Editing a minibinder against an arrestin-like protein

The starting design is an 80-residue minibinder that rests its second and third helices against strands and loops of its target, an arrestin-like N-terminal domain-containing protein from Planctomycetota. Every structure and every effect on binding described here is a computational prediction, not a measurement.

Target sequence: MDPLISIQPSEPAAVYRPGDRFECEYQIDAVEATEVQAVEASLLWYTEGKGEDDMGVHFFQRRTSYDAEDHDLRALHRFKTDMPRSPLSYDGLLFRIRWCVRVRVFLRRGRSLVAEQPIQLGPRLTHLNPEPAATAESTGA

Starting binder sequence: MLKIFDIFAEKMKEEANKRIVKKKGKELVSLLLKFSSEEEIDKFLYGILEDFAELGKNKSFSSPSTFKKLKKEVLKEIKQ

Modelled complex:
Amino acid sequence: MDPLISIQPSEPAAVYRPGDRFECEYQIDAVEATEVQAVEASLLWYTEGKGEDDMGVHFFQRRTSYDAEDHDLRALHRFKTDMPRSPLSYDGLLFRIRWCVRVRVFLRRGRSLVAEQPIQLGPRLTHLNPEPAATAESTGA
Amino acid sequence: MLKIFDIFAEKMKEEANKRIVKKKGKELVSLLLKFSSEEEIDKFLYGILEDFAELGKNKSFSSPSTFKKLKKEVLKEIKQ
């Protein structure tokens, strides 16, 4: 019954260097096509840990039913961008710099779901495997 | 407040995270000034300097002399 958002970067380990071509596929399942009103996909970074949260969005794409000729935003979709030079992923004592693909699905009646797929920018974190995408349901105001 | 993190940003050998070092430096010092024990200050300051040395690829940021100098400035600021 719960909708499922699947996110798969083209590189199996999801590790990139500055200037690499980034390609990613995603799709939405376990929900009726007519329930999905919009889908937003982002490649973004954020900080965790001590200090204020900070973030930046490197790539953003919003799709609505007007953009989908088949009226099915759930179908496998691919996007591409070039990885930037900064910031690099970092895993430190007090804070971390994380990168992810985020896919947000807007449903009828103000509901939305979000999934995130971790990726790495920089060579020192090449031994980590990406975590599976996580889905969270939220109720709109 | 403390200008040393602006100086760190200018002396980084790895520039990719420069903007984050400037922002985080100010934020982390603000948190550090709220501690009441010298032991807590030491642990937190050590963490700041180690992270910034790694981010900037400049080990002098975490040297014993940098630690002593910055700790003295922090303790002076707390007394005000």

On binder helix 2, Ile20 sits against a hydrophobic patch formed by the target's Trp45, Pro87, Phe95 and Ile97, while binder residues Lys23, Lys24 and Glu27 meet a charged stretch of the target running from Lys50 to Asp54. Helix 3 covers target residues Tyr90 to Phe95, with the binder's Asp51 making hydrogen bonds among largely nonpolar contacts. Each trial edits the baseline, meaning the best design so far, and is compared with it.

Trial 1 places K24R and L31Y in the baseline, and predicted binding shifts very unfavorably. Binder Lys24 lies against target Thr47 and Phe95 and hydrogen bonds to the backbone of Lys50 and Glu52, whereas binder Leu31 only grazes that loop. The variant has no reliable pose. Arginine's broad tip may fit the loop poorly, but either edit could be responsible.

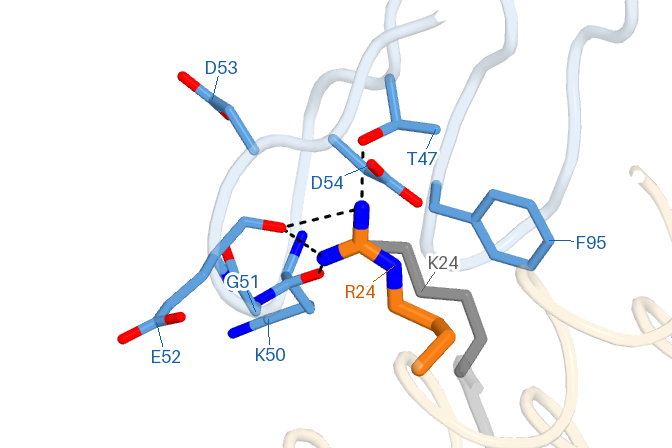
K24R near target Thr47, Lys50, Glu52 and Phe95, with the old side chain in gray, the new one in orange and target residues in blue. The close-ups each come from a single predicted structure, whose polar contacts are dashed; the text goes by what most predictions agree on, which may be fewer bonds.

With E14M introduced in trial 2, predicted affinity falls sharply. Glu14, in a binder loop, makes only glancing contact with target Leu88, yet the methionine variant cannot be placed with confidence. So slight a contact does not explain the loss.

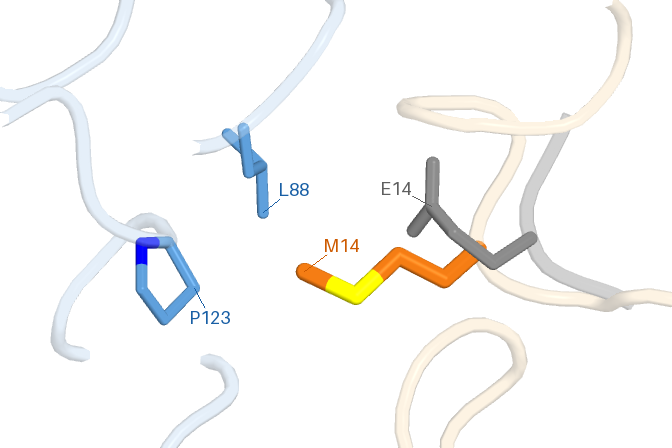
E14M with target Leu88 and Pro123.

When K24Y is modeled in trial 3, the complex is strongly destabilized. No dependable pose emerges, and here the edit at binder position 24 acts alone. A rigid ring probably cannot copy lysine, which lays a slender chain along target Thr47 and Phe95 and offers an amine to the loop backbone.

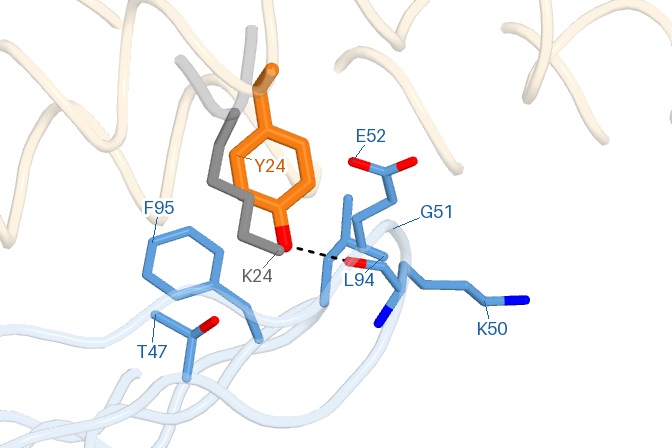
K24Y among target Thr47, Lys50, Glu52 and Phe95.

Following K23W and D51E in trial 4, computed binding is greatly reduced. In the baseline, binder Lys23 forms a salt bridge with target Asp54, and binder Asp51 hydrogen bonds to target Tyr90 and the backbone of Leu93 and Leu94. Tryptophan cannot make that bridge, and glutamate may overshoot those backbone groups. The variant's placement is uncertain, and the two effects cannot be separated.

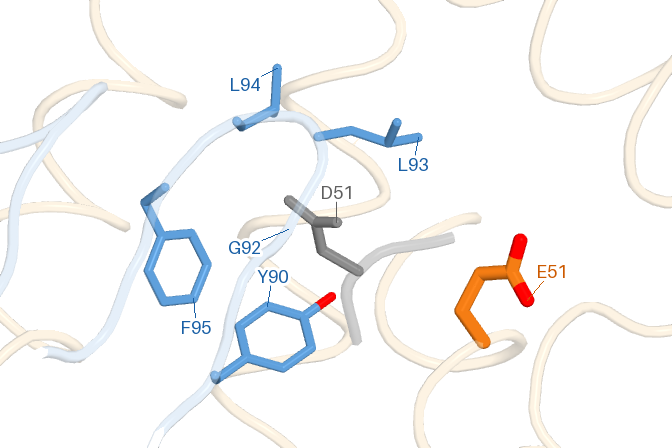
D51E laid onto the baseline's pose, beside target Tyr90, Leu93 and Leu94.

Trial 5 makes K43L, and the predicted interface is likely worse than the baseline's. Neither side chain at this helix 3 position keeps in steady contact with the target. Elsewhere, binder Asp51 loses its backbone hydrogen bond to target Tyr90, so the effect may be indirect.

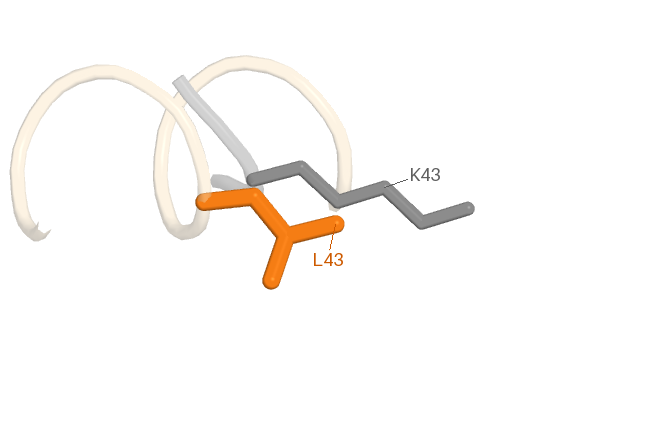
K43L, with no target residue close enough to be drawn.

L55I, placed in the baseline in trial 6, shifts predicted binding unfavorably. Leu55 on binder helix 3 leans on target Tyr90 and Phe95, and the isoleucine variant finds no convincing pose. The two side chains are similarly hydrophobic, which suggests that the position of the branch matters, either for packing or for the helix.

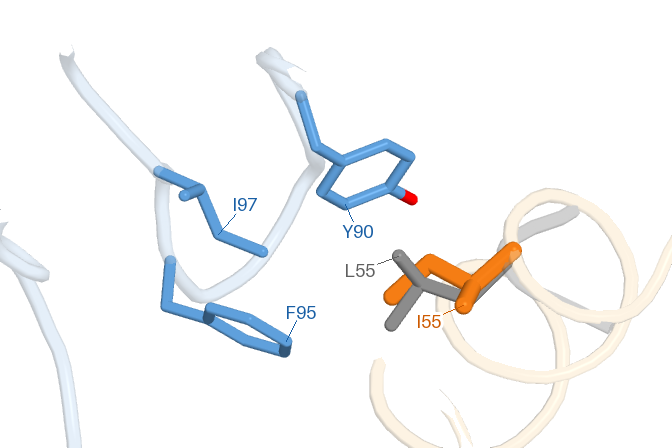
L55I laid onto the baseline's pose, near target Tyr90, Phe95 and Ile97.

With I48W introduced in trial 7, expected affinity drops steeply. Ile48 on binder helix 3 rests against target Leu94, and with tryptophan the binding arrangement becomes unclear. The large indole probably needs more room than this spot offers.

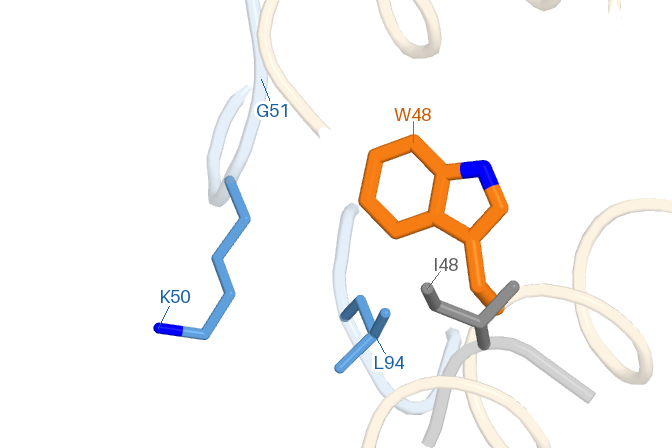
I48W with target Lys50, Gly51 and Leu94.

When E50I and D51E are modeled in trial 8, the complex is greatly destabilized. Binder Glu50 ordinarily touches target Leu93, next to the hydrogen bonds made by binder Asp51, but this variant has no trustworthy pose. D51E has now appeared in two large losses, which casts suspicion on it without isolating it.

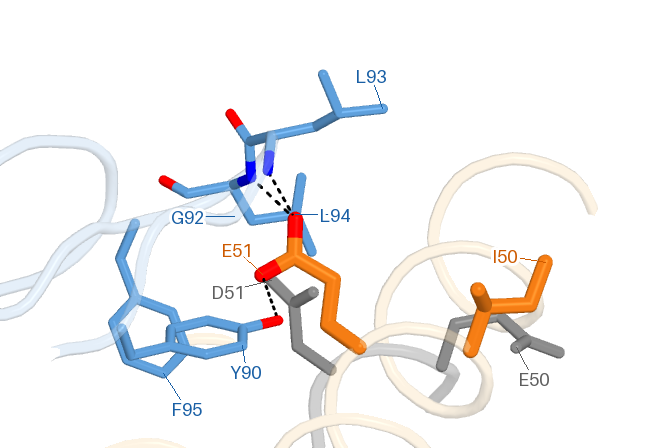
E50I and D51E beside target Tyr90, Leu93 and Leu94.

Following E50M and D51V in trial 9, predicted binding is much reduced. Again the binder cannot be positioned reliably. Valine has no side-chain oxygen to accept hydrogen bonds from the backbone of target Leu93 and Leu94, a plausible cost, although the methionine may contribute.

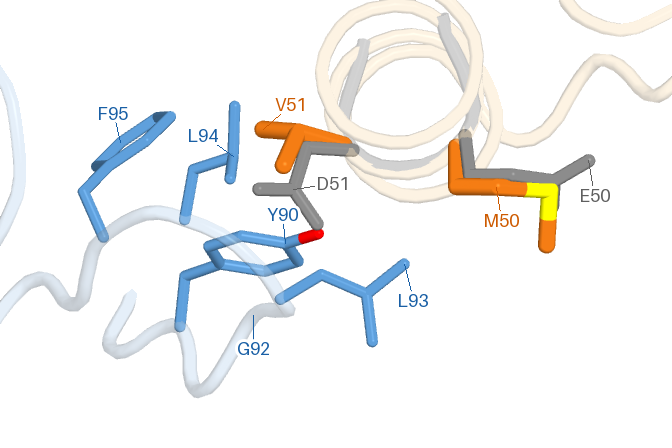
E50M and D51V laid onto the baseline's pose, near target Tyr90, Leu93 and Leu94.

Trial 10 makes E27T and E54H, and the predicted interface is likely far better than the baseline's. Binder Glu27 holds a negative charge close to target Glu52. Threonine removes that charge, keeps the hydrogen bond to the Glu52 backbone and fits against target Gly51 too. Binder His54 contacts target Tyr90, as the glutamate did. Relief of repulsion is a reasonable explanation, though neither edit is tested alone.

Other contacts adjust as well. Binder Glu14 gains a hydrogen bond to target Ser86, binder Ile20 reaches target Thr47, and binder Lys24 bonds to the backbone of target Gly51, while binder Asp51 gives up its backbone bond to target Tyr90. Both edits enter the baseline.

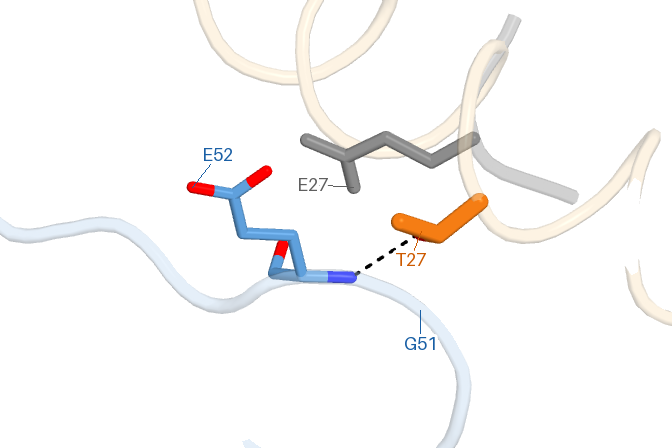
E27T beside target Gly51 and Glu52.

Placed in this baseline in trial 11, F44W and E50Y shift predicted binding unfavorably. Phe44 on binder helix 3 touches target Lys50 and Leu94, but tryptophan keeps only Lys50. Binder Tyr50 preserves the contact with target Leu93, so the lost hydrophobic contact with Leu94 is the more visible candidate for the decline.

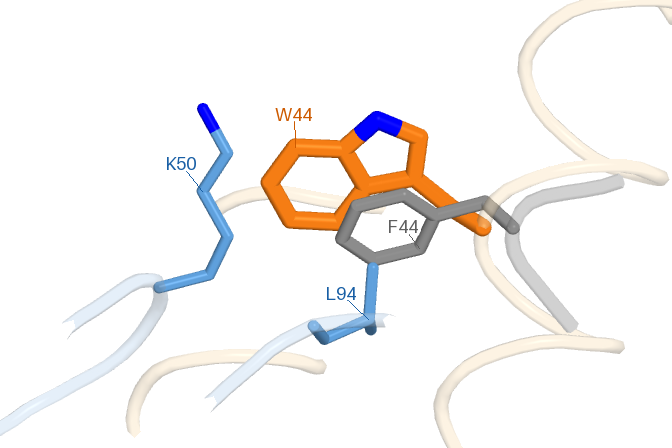
F44W with target Lys50 and Leu94.

With R19M and I20V introduced in trial 12, computed affinity falls a long way. Binder Arg19 makes a salt bridge to target Asp54 and a hydrogen bond to the backbone of Met55, and a methionine side chain can replace neither. Valine also shortens the binder's reach toward target Trp45, Thr47, Pro87 and Phe95. Either change might explain why no clear pose is found.

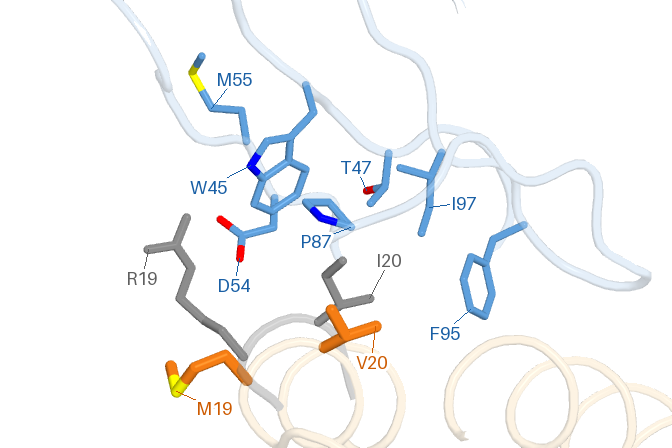
R19M and I20V laid onto the baseline's pose, near target Trp45, Asp54, Met55 and Phe95.

When E14D is modeled in trial 13, the complex is stabilized. Binder Glu14 lies against target Arg85 and Ser86 and hydrogen bonds to the serine, while aspartate keeps just the hydrogen bond. The shorter acid may make that bond with less flexibility to give up, and a preference for an acid would also fit the earlier methionine result. E14D is carried forward.

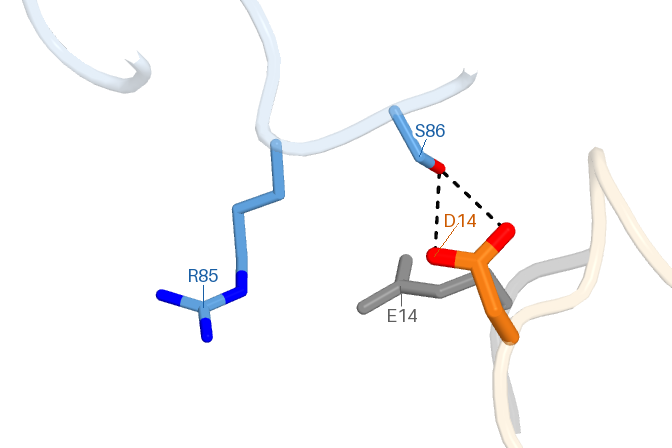
E14D beside target Arg85 and Ser86.

Following R19Q and H54N in trial 14, predicted binding is reduced. Binder Gln19 hydrogen bonds to target Asp54 but lacks arginine's salt bridge and its bond to the target Met55 backbone. Binder Asn54 adds a hydrogen bond to target Tyr90, and binder Lys24 loses contact with target Glu52. The missing charge pair may outweigh the new bonds, though the edits are not separated.

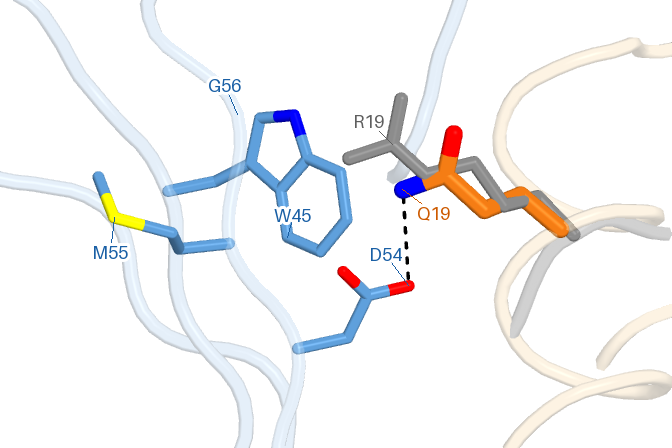
R19Q with target Trp45, Asp54, Met55 and Gly56.

Trial 15 makes I20E and I48L, and the predicted interface is likely far worse than the baseline's. Binder Ile20 now nestles among target Trp45, Thr47, Pro87 and Ile97, and binder Ile48 meets target Leu94. The variant has no credible pose. Burying a carboxylate in a mostly nonpolar patch should be costly, but the leucine cannot be cleared of blame.

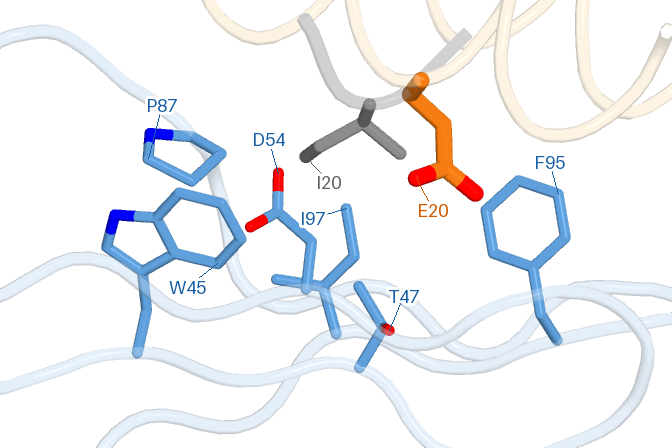
I20E laid onto the baseline's pose, among target Trp45, Thr47, Pro87 and Ile97.

F44Q and Y46R, placed in the baseline in trial 16, shift predicted binding very unfavorably. Binder Gln44 hydrogen bonds to target Lys50 but no longer touches Leu94, and binder Arg46 loses the tyrosine's contact with target Leu93. Binder Ile20 regains target Phe95, which apparently does not make up for the reduced cover on the two leucines.

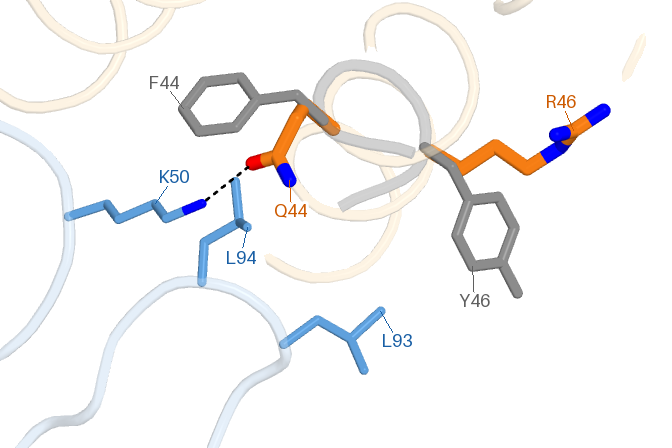
F44Q and Y46R with target Lys50, Leu93 and Leu94.

With L28Y and D51Q introduced in trial 17, expected affinity falls sharply. Binder Leu28 fits against target Lys50, Gly51 and Leu94, where tyrosine may be too bulky. Glutamine makes binder position 51 longer and neutral, which could upset its hydrogen bonds to the target backbone. The variant's pose is too uncertain to distinguish these explanations.

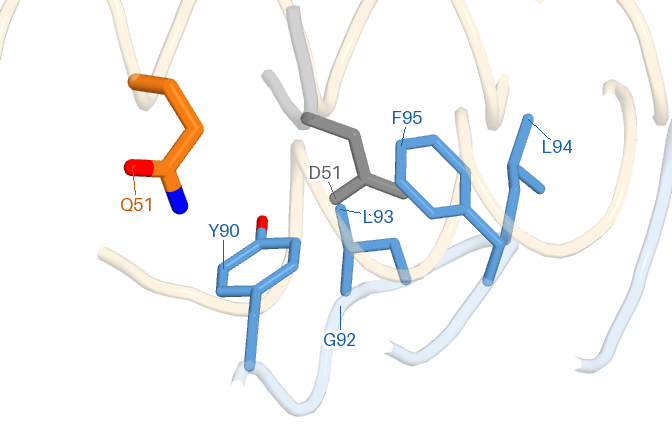
D51Q laid onto the baseline's pose, beside target Tyr90, Leu93 and Leu94.

When F35E and F44L are modeled in trial 18, the complex is stabilized. Position 35, in a binder loop, has no lasting target contact before or after. Binder Leu44 lets go of target Lys50 but keeps Leu94, the contact that tryptophan and glutamine both lost. This suggests that Leu94 is the more valuable partner, although the gain could come from either edit. Both join the baseline.

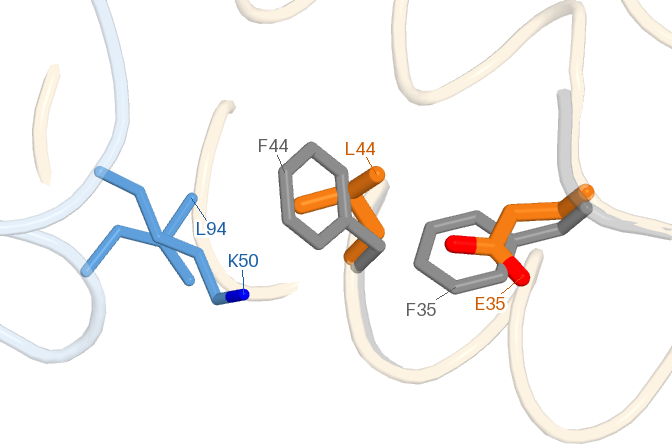
F35E and F44L with target Lys50 and Leu94.

Following D14W and K24H in trial 19, predicted binding is greatly reduced. Tryptophan removes the binder carboxylate that bonds to target Ser86. Histidine, short and mostly neutral, is unlikely to replace binder Lys24, which in this baseline bonds to the backbone of target Lys50 and Gly51 and forms a salt bridge with Asp53. No reliable pose remains to show which loss matters more.

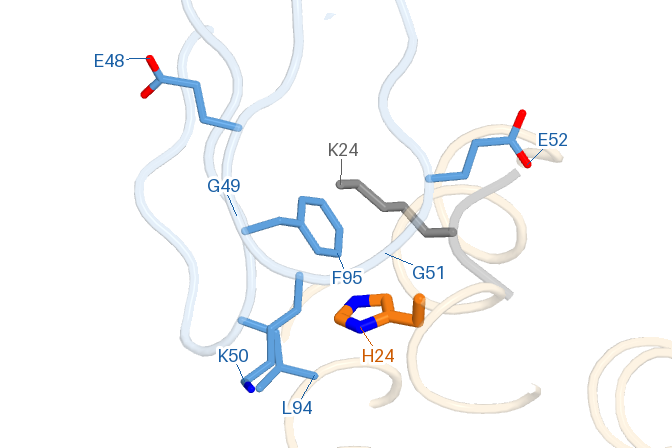
K24H laid onto the baseline's pose, near target Lys50, Gly51, Glu52 and Phe95.

The best design overall carries E14D, E27T, F35E, F44L and E54H. Its interface is modeled with confidence, and it is predicted to bind far better than the starting design.

Final binder sequence: MLKIFDIFAEKMKDEANKRIVKKKGKTLVSLLLKESSEEEIDKLLYGILEDFAHLGKNKSFSSPSTFKKLKKEVLKEIKQ

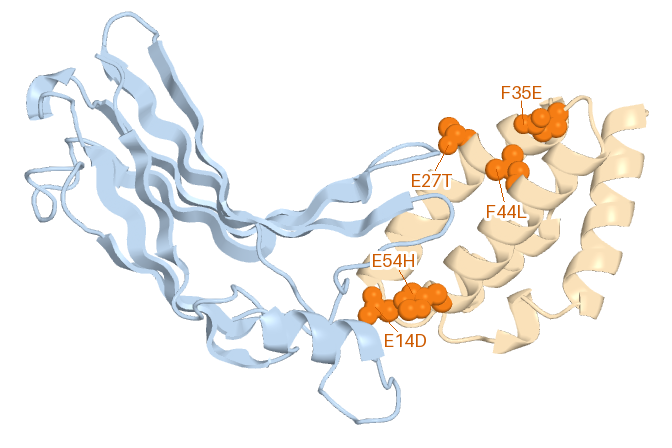
The whole final complex, with the target in pale blue, the binder in pale orange and side chains that differ from the start as orange spheres.

Along the target's acidic stretch from Glu52 to Asp54, the predictions favor long, positive binder side chains: Arg19, Lys23 and Lys24, the last with the most direct evidence. They also favor a small, neutral, polar residue such as threonine at binder position 27, and a short acid at position 14 to bond with target Ser86.

Over the target's hydrophobic surface, they favor moderately sized aliphatic side chains: binder Ile20 against target Trp45 and Pro87, binder Leu28, Leu44 and Ile48 around target Leu94, and binder Leu55 against target Phe95 and Ile97. The rings of binder Tyr46, Phe52 and His54 cover target Leu93, Phe95 and Tyr90, respectively. Binder Asp51 appears to anchor the backbone of that target loop, since every variant replacing it fares far worse, though always with a second edit present.

The changes to avoid in the binder, by these predictions, are a ring at position 24, great bulk at 48, isoleucine at 55 and a hydrophobic residue at 14. Paired edits further suggest avoiding a charge at 20, the loss of positive charge at 19, and changes that give up contact with the target's Leu93 or Leu94.